The target is PZ12b from Campylobacterales, possibly a single domain of it: MLTIETSKKFDKDLKILVKNGFDLKLLYKVVGNLATEQPLEPKYKDHPLKGDLKDFRECHLKPDLLLVCQIKKQENTLFLVRLGSHSELF

The starting nanobody, numbered sequentially along its chain: EVQLVESGGGLVQPGRSLTLSCAASGFTVSGYITGWYRQAPGKQRELVAAILSRFPDYADSVKGRFTISRDNAKNSIYLQMNSLRPEDTALYYCARGIRLDEEVTAEYWGQGTQVTVSS

In silico complex, binder last:
């Protein structure tokens, strides 16, 4: 199982979402599967990012709620980078 | 090796409080989704609380009464249980590697500590 780490920006993103009623169970479902390297269901649209962000992945917790993360296999780490809408993150 | 050892269970009257502790070894608690499950006789095991970093999540039946926390220096996870009710009676398990897929599961479990709430 990958060790989970979070960026400062991710923690800020999540704090705001939780204050506004975000259901953490949804995040924990997706993060738990990523950390155990279990495949995500197709509805989460998990895919690698391109260009400058090619070392990162995104998946959709909701149609416009994106988790940006990175799997650092050599460090056994799932790094959570950002959580937000497409317009907020890009 | 991964070990989880629960303590702090006991017999208490309704309305009272208990604090459960879970001493973890073989891993660092901060890097995992960790938490507490419970199982009453004849019932399925259910998630009570889970935590990653400083973001706790709770079963609806315990919100406002139970608080999960962790102490990274002691590599331990705690469950503060206030306003206990007879329906909180169960064997309480500490867990690591919690998954909220179709069924709530975990990679590792402790042996459990019994909590009994009775007049």
């Amino acid at each position: 199982m990958l060790t989970i780490e979070t960026s400062k920006k991710f923690d800020k993103d999540l704090k705001i979402l939780v204050k506004n009623g975000f259901d953490l169970k949804l995040l924990y479902k997706v993060v738990g599967n990523l950390a155990t390297e279990q495949p995500l269901e197709p509805k989460y649209k998990d895919h690698p990012l391109k260009g400058d962000l090619k070392d990162f992945r995104e998946c959709h917790l909701k149609p416009d709620l994106l988790l940006v993360c990175q799997i650092k296999k050599q460090e056994n780490t799932l790094f959570l980078v950002r959580l937000g809408s497409h317009s907020e993150l890009f | 090796e991964v070990q989880l050892v629960e303590s702090g269970g006991g017999l208490v009257q309704p309305g009272r409080s208990l604090t459960l502790s879970c001493a973890a070894s073989g891993f660092t608690v901060s890097g995992y989704i960790t938490g507490w499950y419970r199982q009453a006789p004849g019932k399925q095991r259910e998630l009570v609380a889970a935590i990653l970093s400083r973001f706790p999540d709770y079963a609806d039946s315990v919100k406002g009464r139970f608080t999960i926390s962790r102490d990274n220096a002691k590599n331990s996870i705690y469950l503060q249980m206030n306003s206990l009710r007879p329906e909180d009676t169960a064997l309480y398990y500490c867990a690591r590697g919690i998954r909220l897929d179709e069924e709530v599961t975990a990679e590792y479990w402790g042996q459990g500590t019994q909590v009994t709430v009775s007049s």

All structures and binding changes described here are computed predictions, not measurements.

## Candidate 1

I33V/D101T is predicted to diminish binding sharply, so the starting design remains the parent sequence. Binder I33, in CDR1, rests against target Y28, while D101 in CDR3 only grazes target K29 and N33. Valine is a carbon shorter and may cover the tyrosine ring less well, but the variant cannot be placed reliably on the target, so the cause is uncertain.

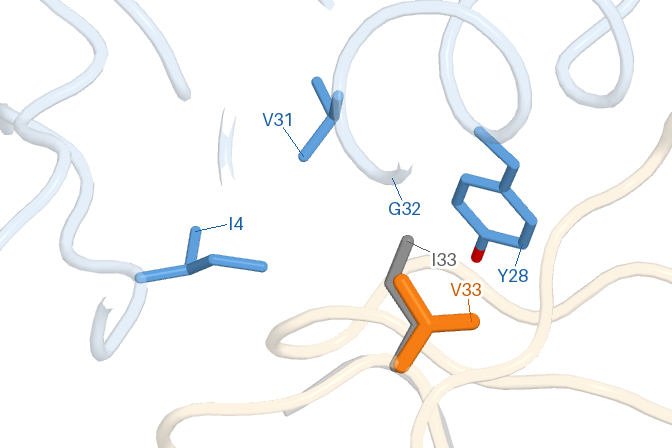
I33V beside target I4, Y28, V31 and G32, with the old side chain gray, the new one orange and target residues blue. These views use one predicted model apiece and draw its polar contacts as dashes; the text follows the consensus of the predictions, so the two can differ.

## Candidate 2

Y32F/D57Y comes out ahead in the prediction and becomes the parent sequence. Binder position 32 leans on target M1 with or without its hydroxyl. In CDR2, D57 touches target L24 and forms a salt bridge with target K25, but lies near the negative target D23. Y57 instead lies against target K25 and Y28, and binder Y58 loses its backbone hydrogen bond to that lysine. Aromatic packing and relief from charge repulsion may outweigh the losses, though neither replacement can be credited alone.

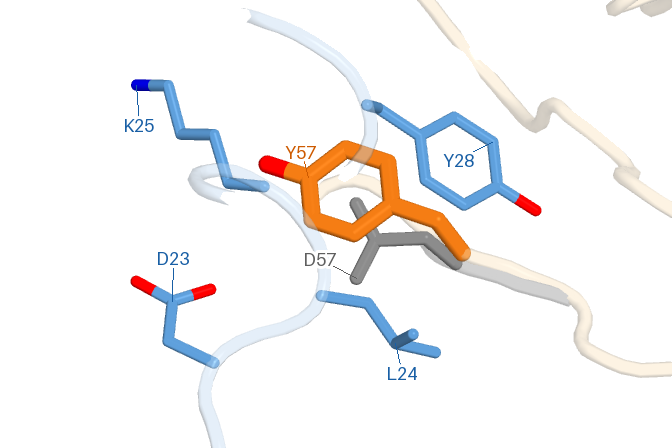
D57Y with target D23, L24, K25 and Y28.

## Candidate 3

With I33F/Y57N, the modelled interface deteriorates badly, and both replacements are dropped. In the parent sequence, I33 fits against target I4 and Y28, and Y57 meets target K25 and Y28. Phenylalanine could crowd the first site, while asparagine offers less packing surface at the second. No dependable structure is available to test either idea.

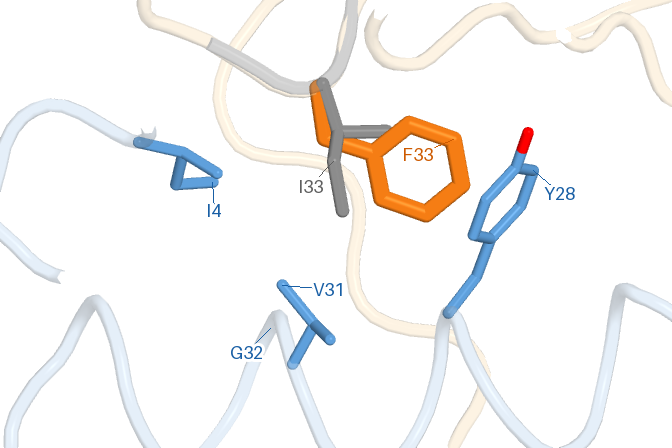
I33F among target I4, Y28, V31 and G32.

## Candidate 4

S30N/I33V ranks lower and is set aside. Binder position 30 only brushes target I4, whether serine or asparagine. Binder V33 still touches target Y28 but no longer reaches target I4 as isoleucine does. This suggests that the extra carbon helps span these hydrophobic side chains, although S30N may also contribute.

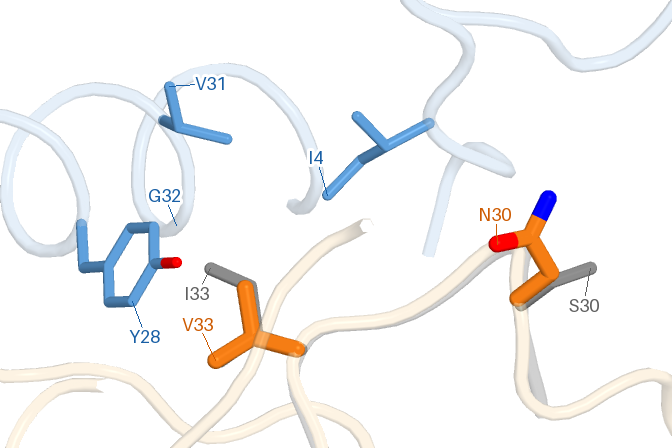
I33V and S30N near target I4, Y28, V31 and G32.

## Candidate 5

F32L/S53R is predicted to be damaging, leaving the parent sequence unchanged. Binder L32 keeps the contact with target M1. In CDR2, S53 scarcely reaches target T6 and D11, whereas R53 lies against target T6 and forms a salt bridge with target E5. These gains do not explain the result; losing the aromatic ring or immobilizing a flexible arginine might cost more than they return.

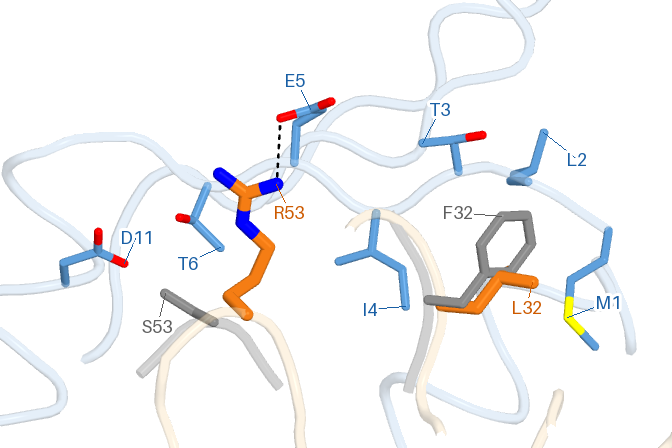
F32L and S53R with target M1 through T6 and D11.

## Candidate 6

I51L/L52A falls far behind in the prediction and is discarded. Binder I51 has little contact with the target, but L52 nestles against target I4 and Y28 and hydrogen-bonds to the latter through its backbone. The variant has no trustworthy placement. Still, trimming a well-packed leucine to a methyl group seems a likelier cause than exchanging isomers next door.

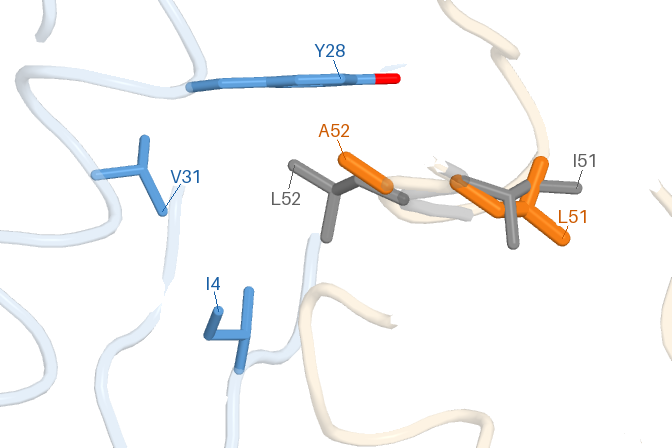
L52A and I51L beside target I4, Y28 and V31.

## Candidate 7

I51M/L52Y is predicted to be tolerated, with no clear gain, so the parent sequence stays. Binder position 51 still only skims target Y28. Y52 preserves the leucine's contacts, reaches target T6 and hydrogen-bonds to the backbone of target I4. Elsewhere, binder D101 gains a hydrogen bond to target N33, while binder A50 and F55 lose touch with target Y28 and D11, respectively. The ring seems to fit, with gains and losses roughly cancelling.

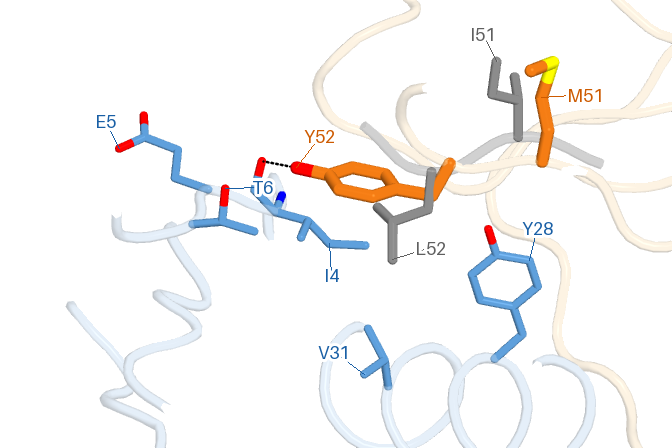
L52Y and I51M with target I4, E5, T6, Y28 and V31.

## Candidate 8

I33L/F55I ranks much lower and is not kept. In the parent sequence, F55 in CDR2 spreads across a helical patch formed by target D11, L14, K15 and L24. Isoleucine lacks that broad, flat face, and leucine at binder position 33 moves a branch point beside target I4 and Y28. Either change could spoil the fit, but the variant's structure is too uncertain to tell.

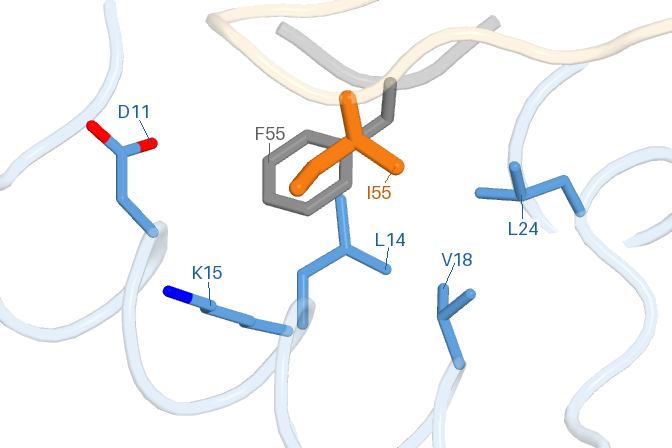
F55I against target D11, L14, K15, V18 and L24.

## Candidate 9

V104P/E107D is predicted to boost binding, and both CDR3 replacements join the parent sequence. Binder position 104 makes no lasting target contact before or after, and D107 touches target M1 just as the longer glutamate does. The new feature is a hydrogen bond from binder D101 to target N33. Proline restricts backbone motion and may steady the loop, although its effect cannot be separated from that of E107D.

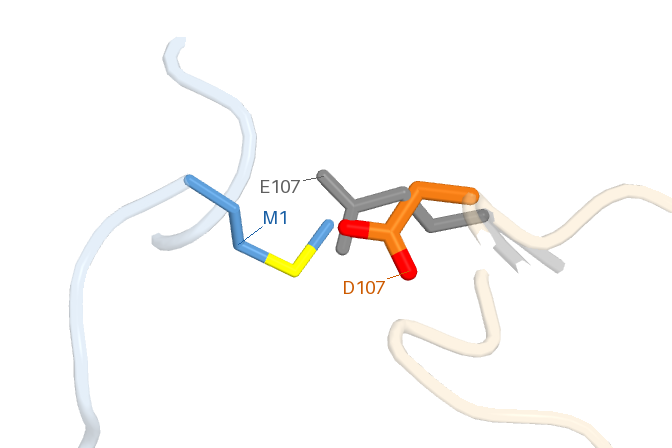
E107D next to target M1.

## Candidate 10

The modelled interface deteriorates with G97A/L100I, so neither is retained. Binder position 97 stays at the fringe of target M1. L100 in CDR3 lies along target K25, Y28 and K29 on one helix, whereas I100 misses the last of these. Binder I33 also loses target I4, and binder A50 and Y57 lose target Y28. Isoleucine branches closer to the backbone, which may shift the surrounding packing.

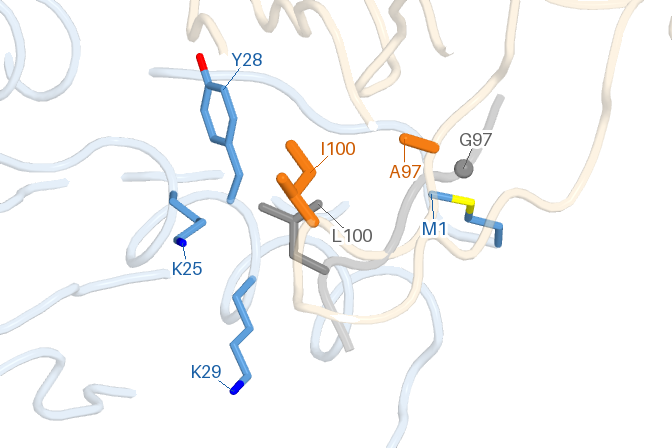
L100I and G97A with target M1, K25, Y28 and K29.

## Candidate 11

I51T/F55W ranks about level with the parent sequence, which is retained. Binder T51, like isoleucine, hardly meets target Y28. W55 maintains the packing against target L14, K15 and L24 and extends to target V18. Binder R99 picks up target N33, while binder A50 loses target Y28. The helical patch apparently has room for a larger aromatic ring, without obviously rewarding it.

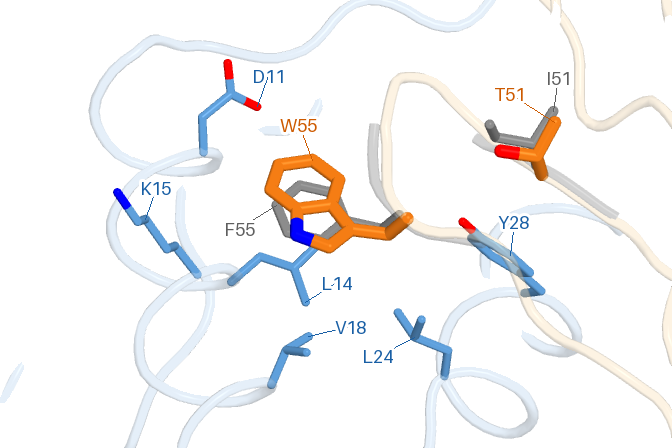
F55W and I51T near target L14, K15, V18, L24 and Y28.

## Candidate 12

G31E/L52P is predicted to be severely damaging and is rejected. Binder G31 in CDR1 forms a backbone-to-backbone hydrogen bond with target I4, in a strand, where a glutamate side chain might be hard to accommodate. Proline at binder position 52 could distort the backbone that bonds to target Y28 and also sacrifice the leucine's packing. Both explanations are tentative, since the variant yields no reliable complex.

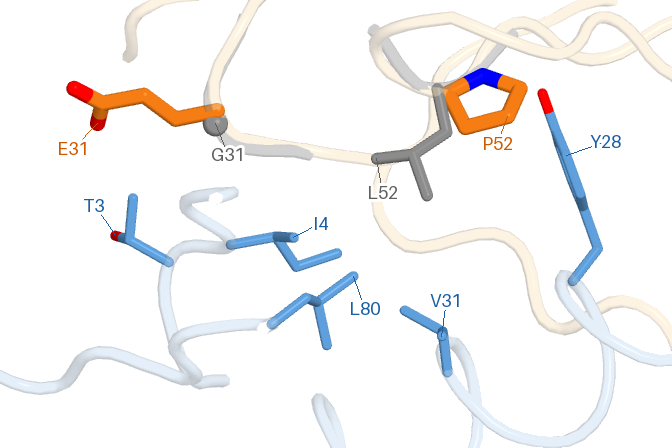
L52P and G31E laid onto the parent sequence's pose, with target T3, I4, Y28, V31 and L80.

## Candidate 13

F55L/D101Y comes out behind in the prediction and is dropped. Binder L55 holds on to target L14 but loses target K15 and L24. Y101 trades the hydrogen bond with target N33 for packing against target K25, and binder L100 loses target K29. New contacts, including a hydrogen bond from binder S53 to target D11, seem insufficient to compensate. Thinner coverage of the helical patch is one plausible cause.

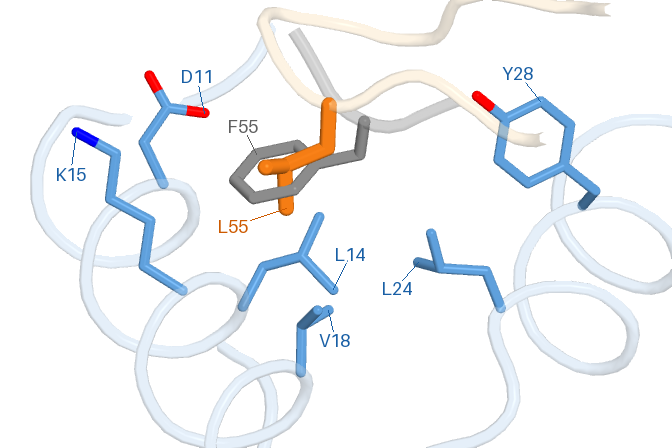
F55L with target D11, L14, K15, V18, L24 and Y28.

## Candidate 14

F55Y/Y57A leaves predicted binding essentially unchanged and is not adopted. Binder Y55 keeps the phenylalanine's contacts and adds target V18. A57 retains target Y28 but gives up target L24 and K25; that lysine now hydrogen-bonds to the backbone of binder Y58 and forms a salt bridge with binder D60. A large side chain at position 57 therefore looks dispensable, at least when other contacts take over.

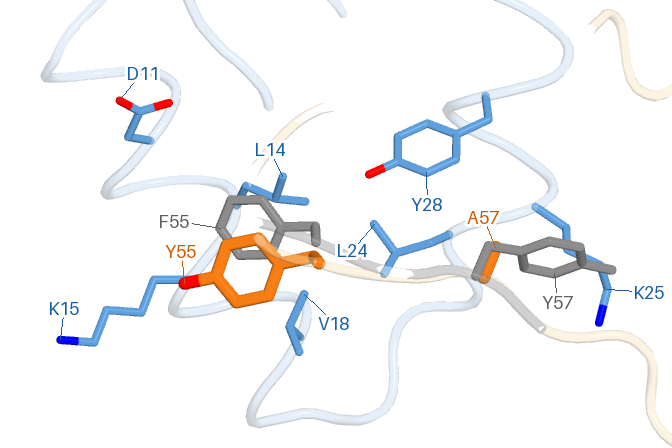
F55Y and Y57A beside target L14, K15, V18, L24, K25 and Y28.

## Candidate 15

I51L/L52A, now made on the parent sequence carrying P104 and D107, again ranks far lower and is discarded. This time the contacts can be read. Binder L51 remains marginal, while A52 keeps its backbone hydrogen bond and contact with target Y28 but cannot reach target I4. Binder Y57 also loses target L24. The backbone bond alone appears insufficient: position 52 probably needs a side chain spanning target I4 and Y28.

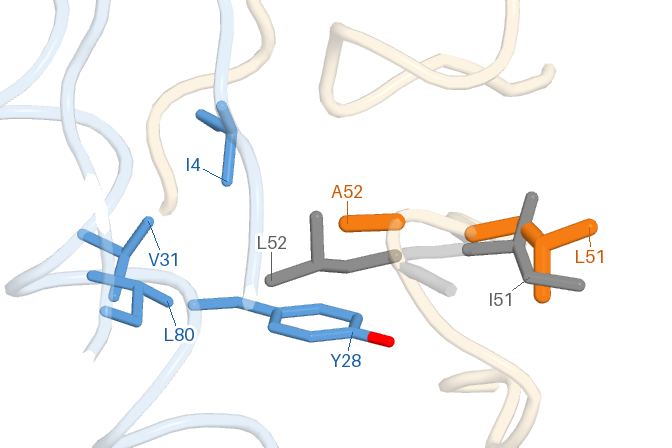
L52A and I51L among target I4, Y28, V31 and L80.

## Candidate 16

F32Y/D101Q comes out about even in the prediction, and the parent sequence stands. The restored binder Y32 contacts target M1 as phenylalanine does. Q101 loses the hydrogen bond to target N33, and binder L100 slips off target K29. Neither interaction seems essential here, and the hydroxyl at position 32 appears to matter little.

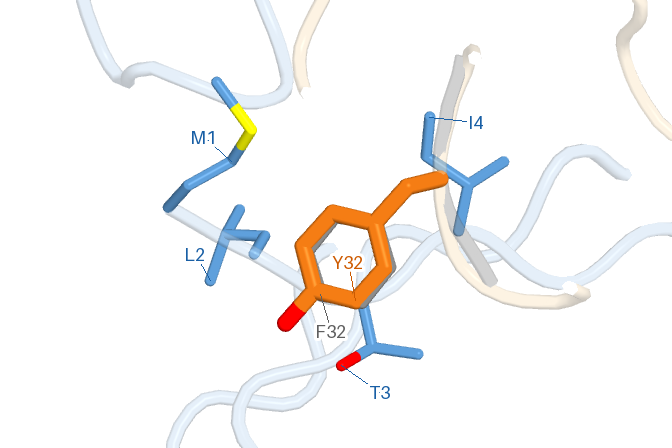
F32Y beside target M1, L2, T3 and I4.

## Candidate 17

F32H/F55I is predicted to diminish binding and is not carried forward. Binder H32 still meets target M1, though with a more polar ring. I55 keeps target L14 and L24 but loses target K15, while binder L52 gains target L27. Both aliphatic replacements at position 55 can thus lose the lysine contact that the aromatic ones preserve. That points to a preference for a ring, although histidine may share the blame.

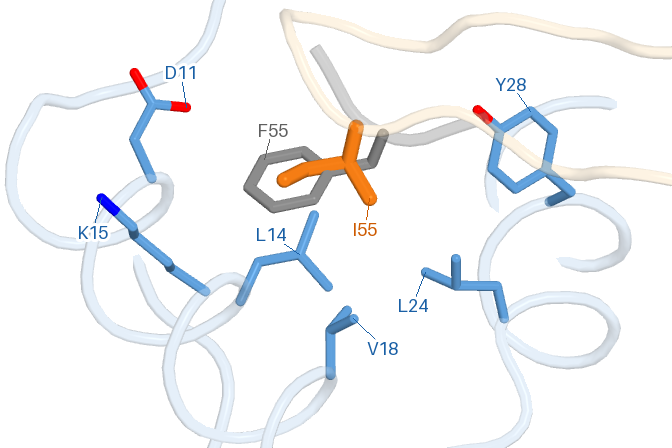
F55I with target D11, L14, K15, V18, L24 and Y28.

## Candidate 18

The modelled interface improves with Y57D/L100M, which becomes the parent sequence. Binder D57 regains its salt bridge with target K25 while touching target L24 and Y28, and the backbone bond from binder Y58 returns. Like charges also approach: binder D57 to target D23, and framework K63 to target K25. M100 covers target K25, Y28 and K29 as leucine does, but its unbranched chain may settle more comfortably. Since D57Y is itself part of an earlier gain, methionine may be contributing, but no candidate isolates it.

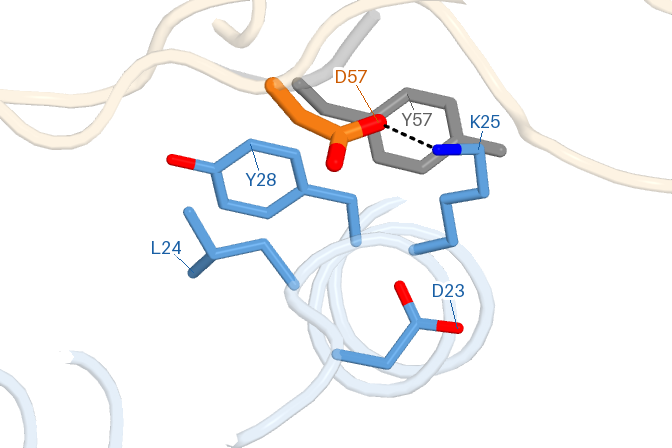
Y57D with target D23, L24, K25 and Y28.

## Candidate 19

L52W/R99H is predicted to diminish binding greatly, so the parent sequence is kept. Binder L52 sits against target I4 and Y28, and R99 in CDR3 lies across target G32 and T36. Tryptophan may be too bulky for a site that accepts tyrosine, or histidine too short to replace arginine. Without a credible structure, the question stays open.

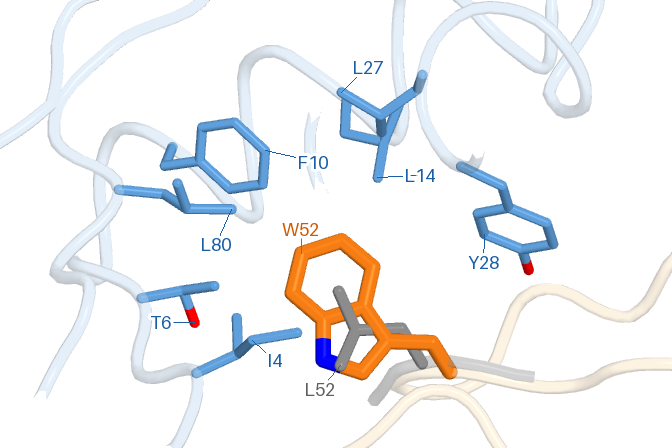
L52W among target I4, T6, F10, L14, L27, Y28 and L80.

## The resulting design

The best design is candidate 18, which carries Y32F/L100M/V104P/E107D, with position 57 back to its original aspartate. It ranks far higher than the starting nanobody, and its interface is predicted with confidence.

Its sequence is: EVQLVESGGGLVQPGRSLTLSCAASGFTVSGFITGWYRQAPGKQRELVAAILSRFPDYADSVKGRFTISRDNAKNSIYLQMNSLRPEDTALYYCARGIRMDEEPTADYWGQGTQVTVSS

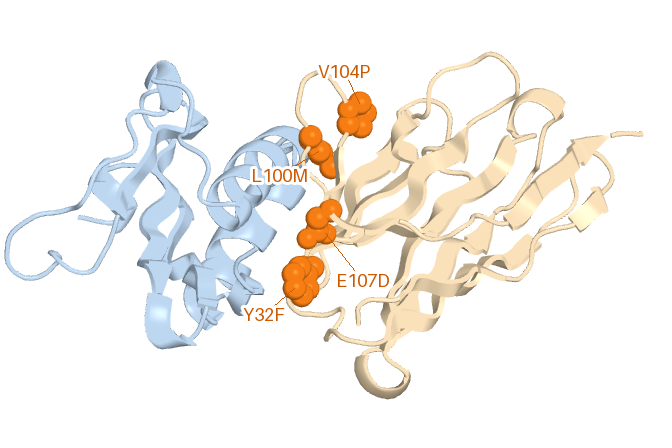
The whole final complex, with the target pale blue, the binder pale orange and side chains that differ from the start as orange spheres.

## What this target wants

The predictions favor hydrophobic packing around target Y28 and I4. On the binder, that means isoleucine at 33 and leucine at 52, where tyrosine is also tolerated. Position 55 does best with an aromatic ring over target L14, K15 and L24, and position 100 with methionine or leucine along target K25, Y28 and K29.

Around this core, the favored binders keep G31 for its backbone bond to target I4, phenylalanine or tyrosine at 32 against target M1, and R99 beside target T36. Position 57 is more permissive, with aspartate pairing with target K25 in the best design, and P104 with D107 is predicted to be advantageous as a pair.

Because replacements come in pairs, the warnings are inferences. The predictions argue against reshaping binder I33, placing alanine, proline or tryptophan at 52, using an aliphatic residue at 55, or putting isoleucine at 100. They also give little reason to trade well-fitted packing for an extra salt bridge or hydrogen bond.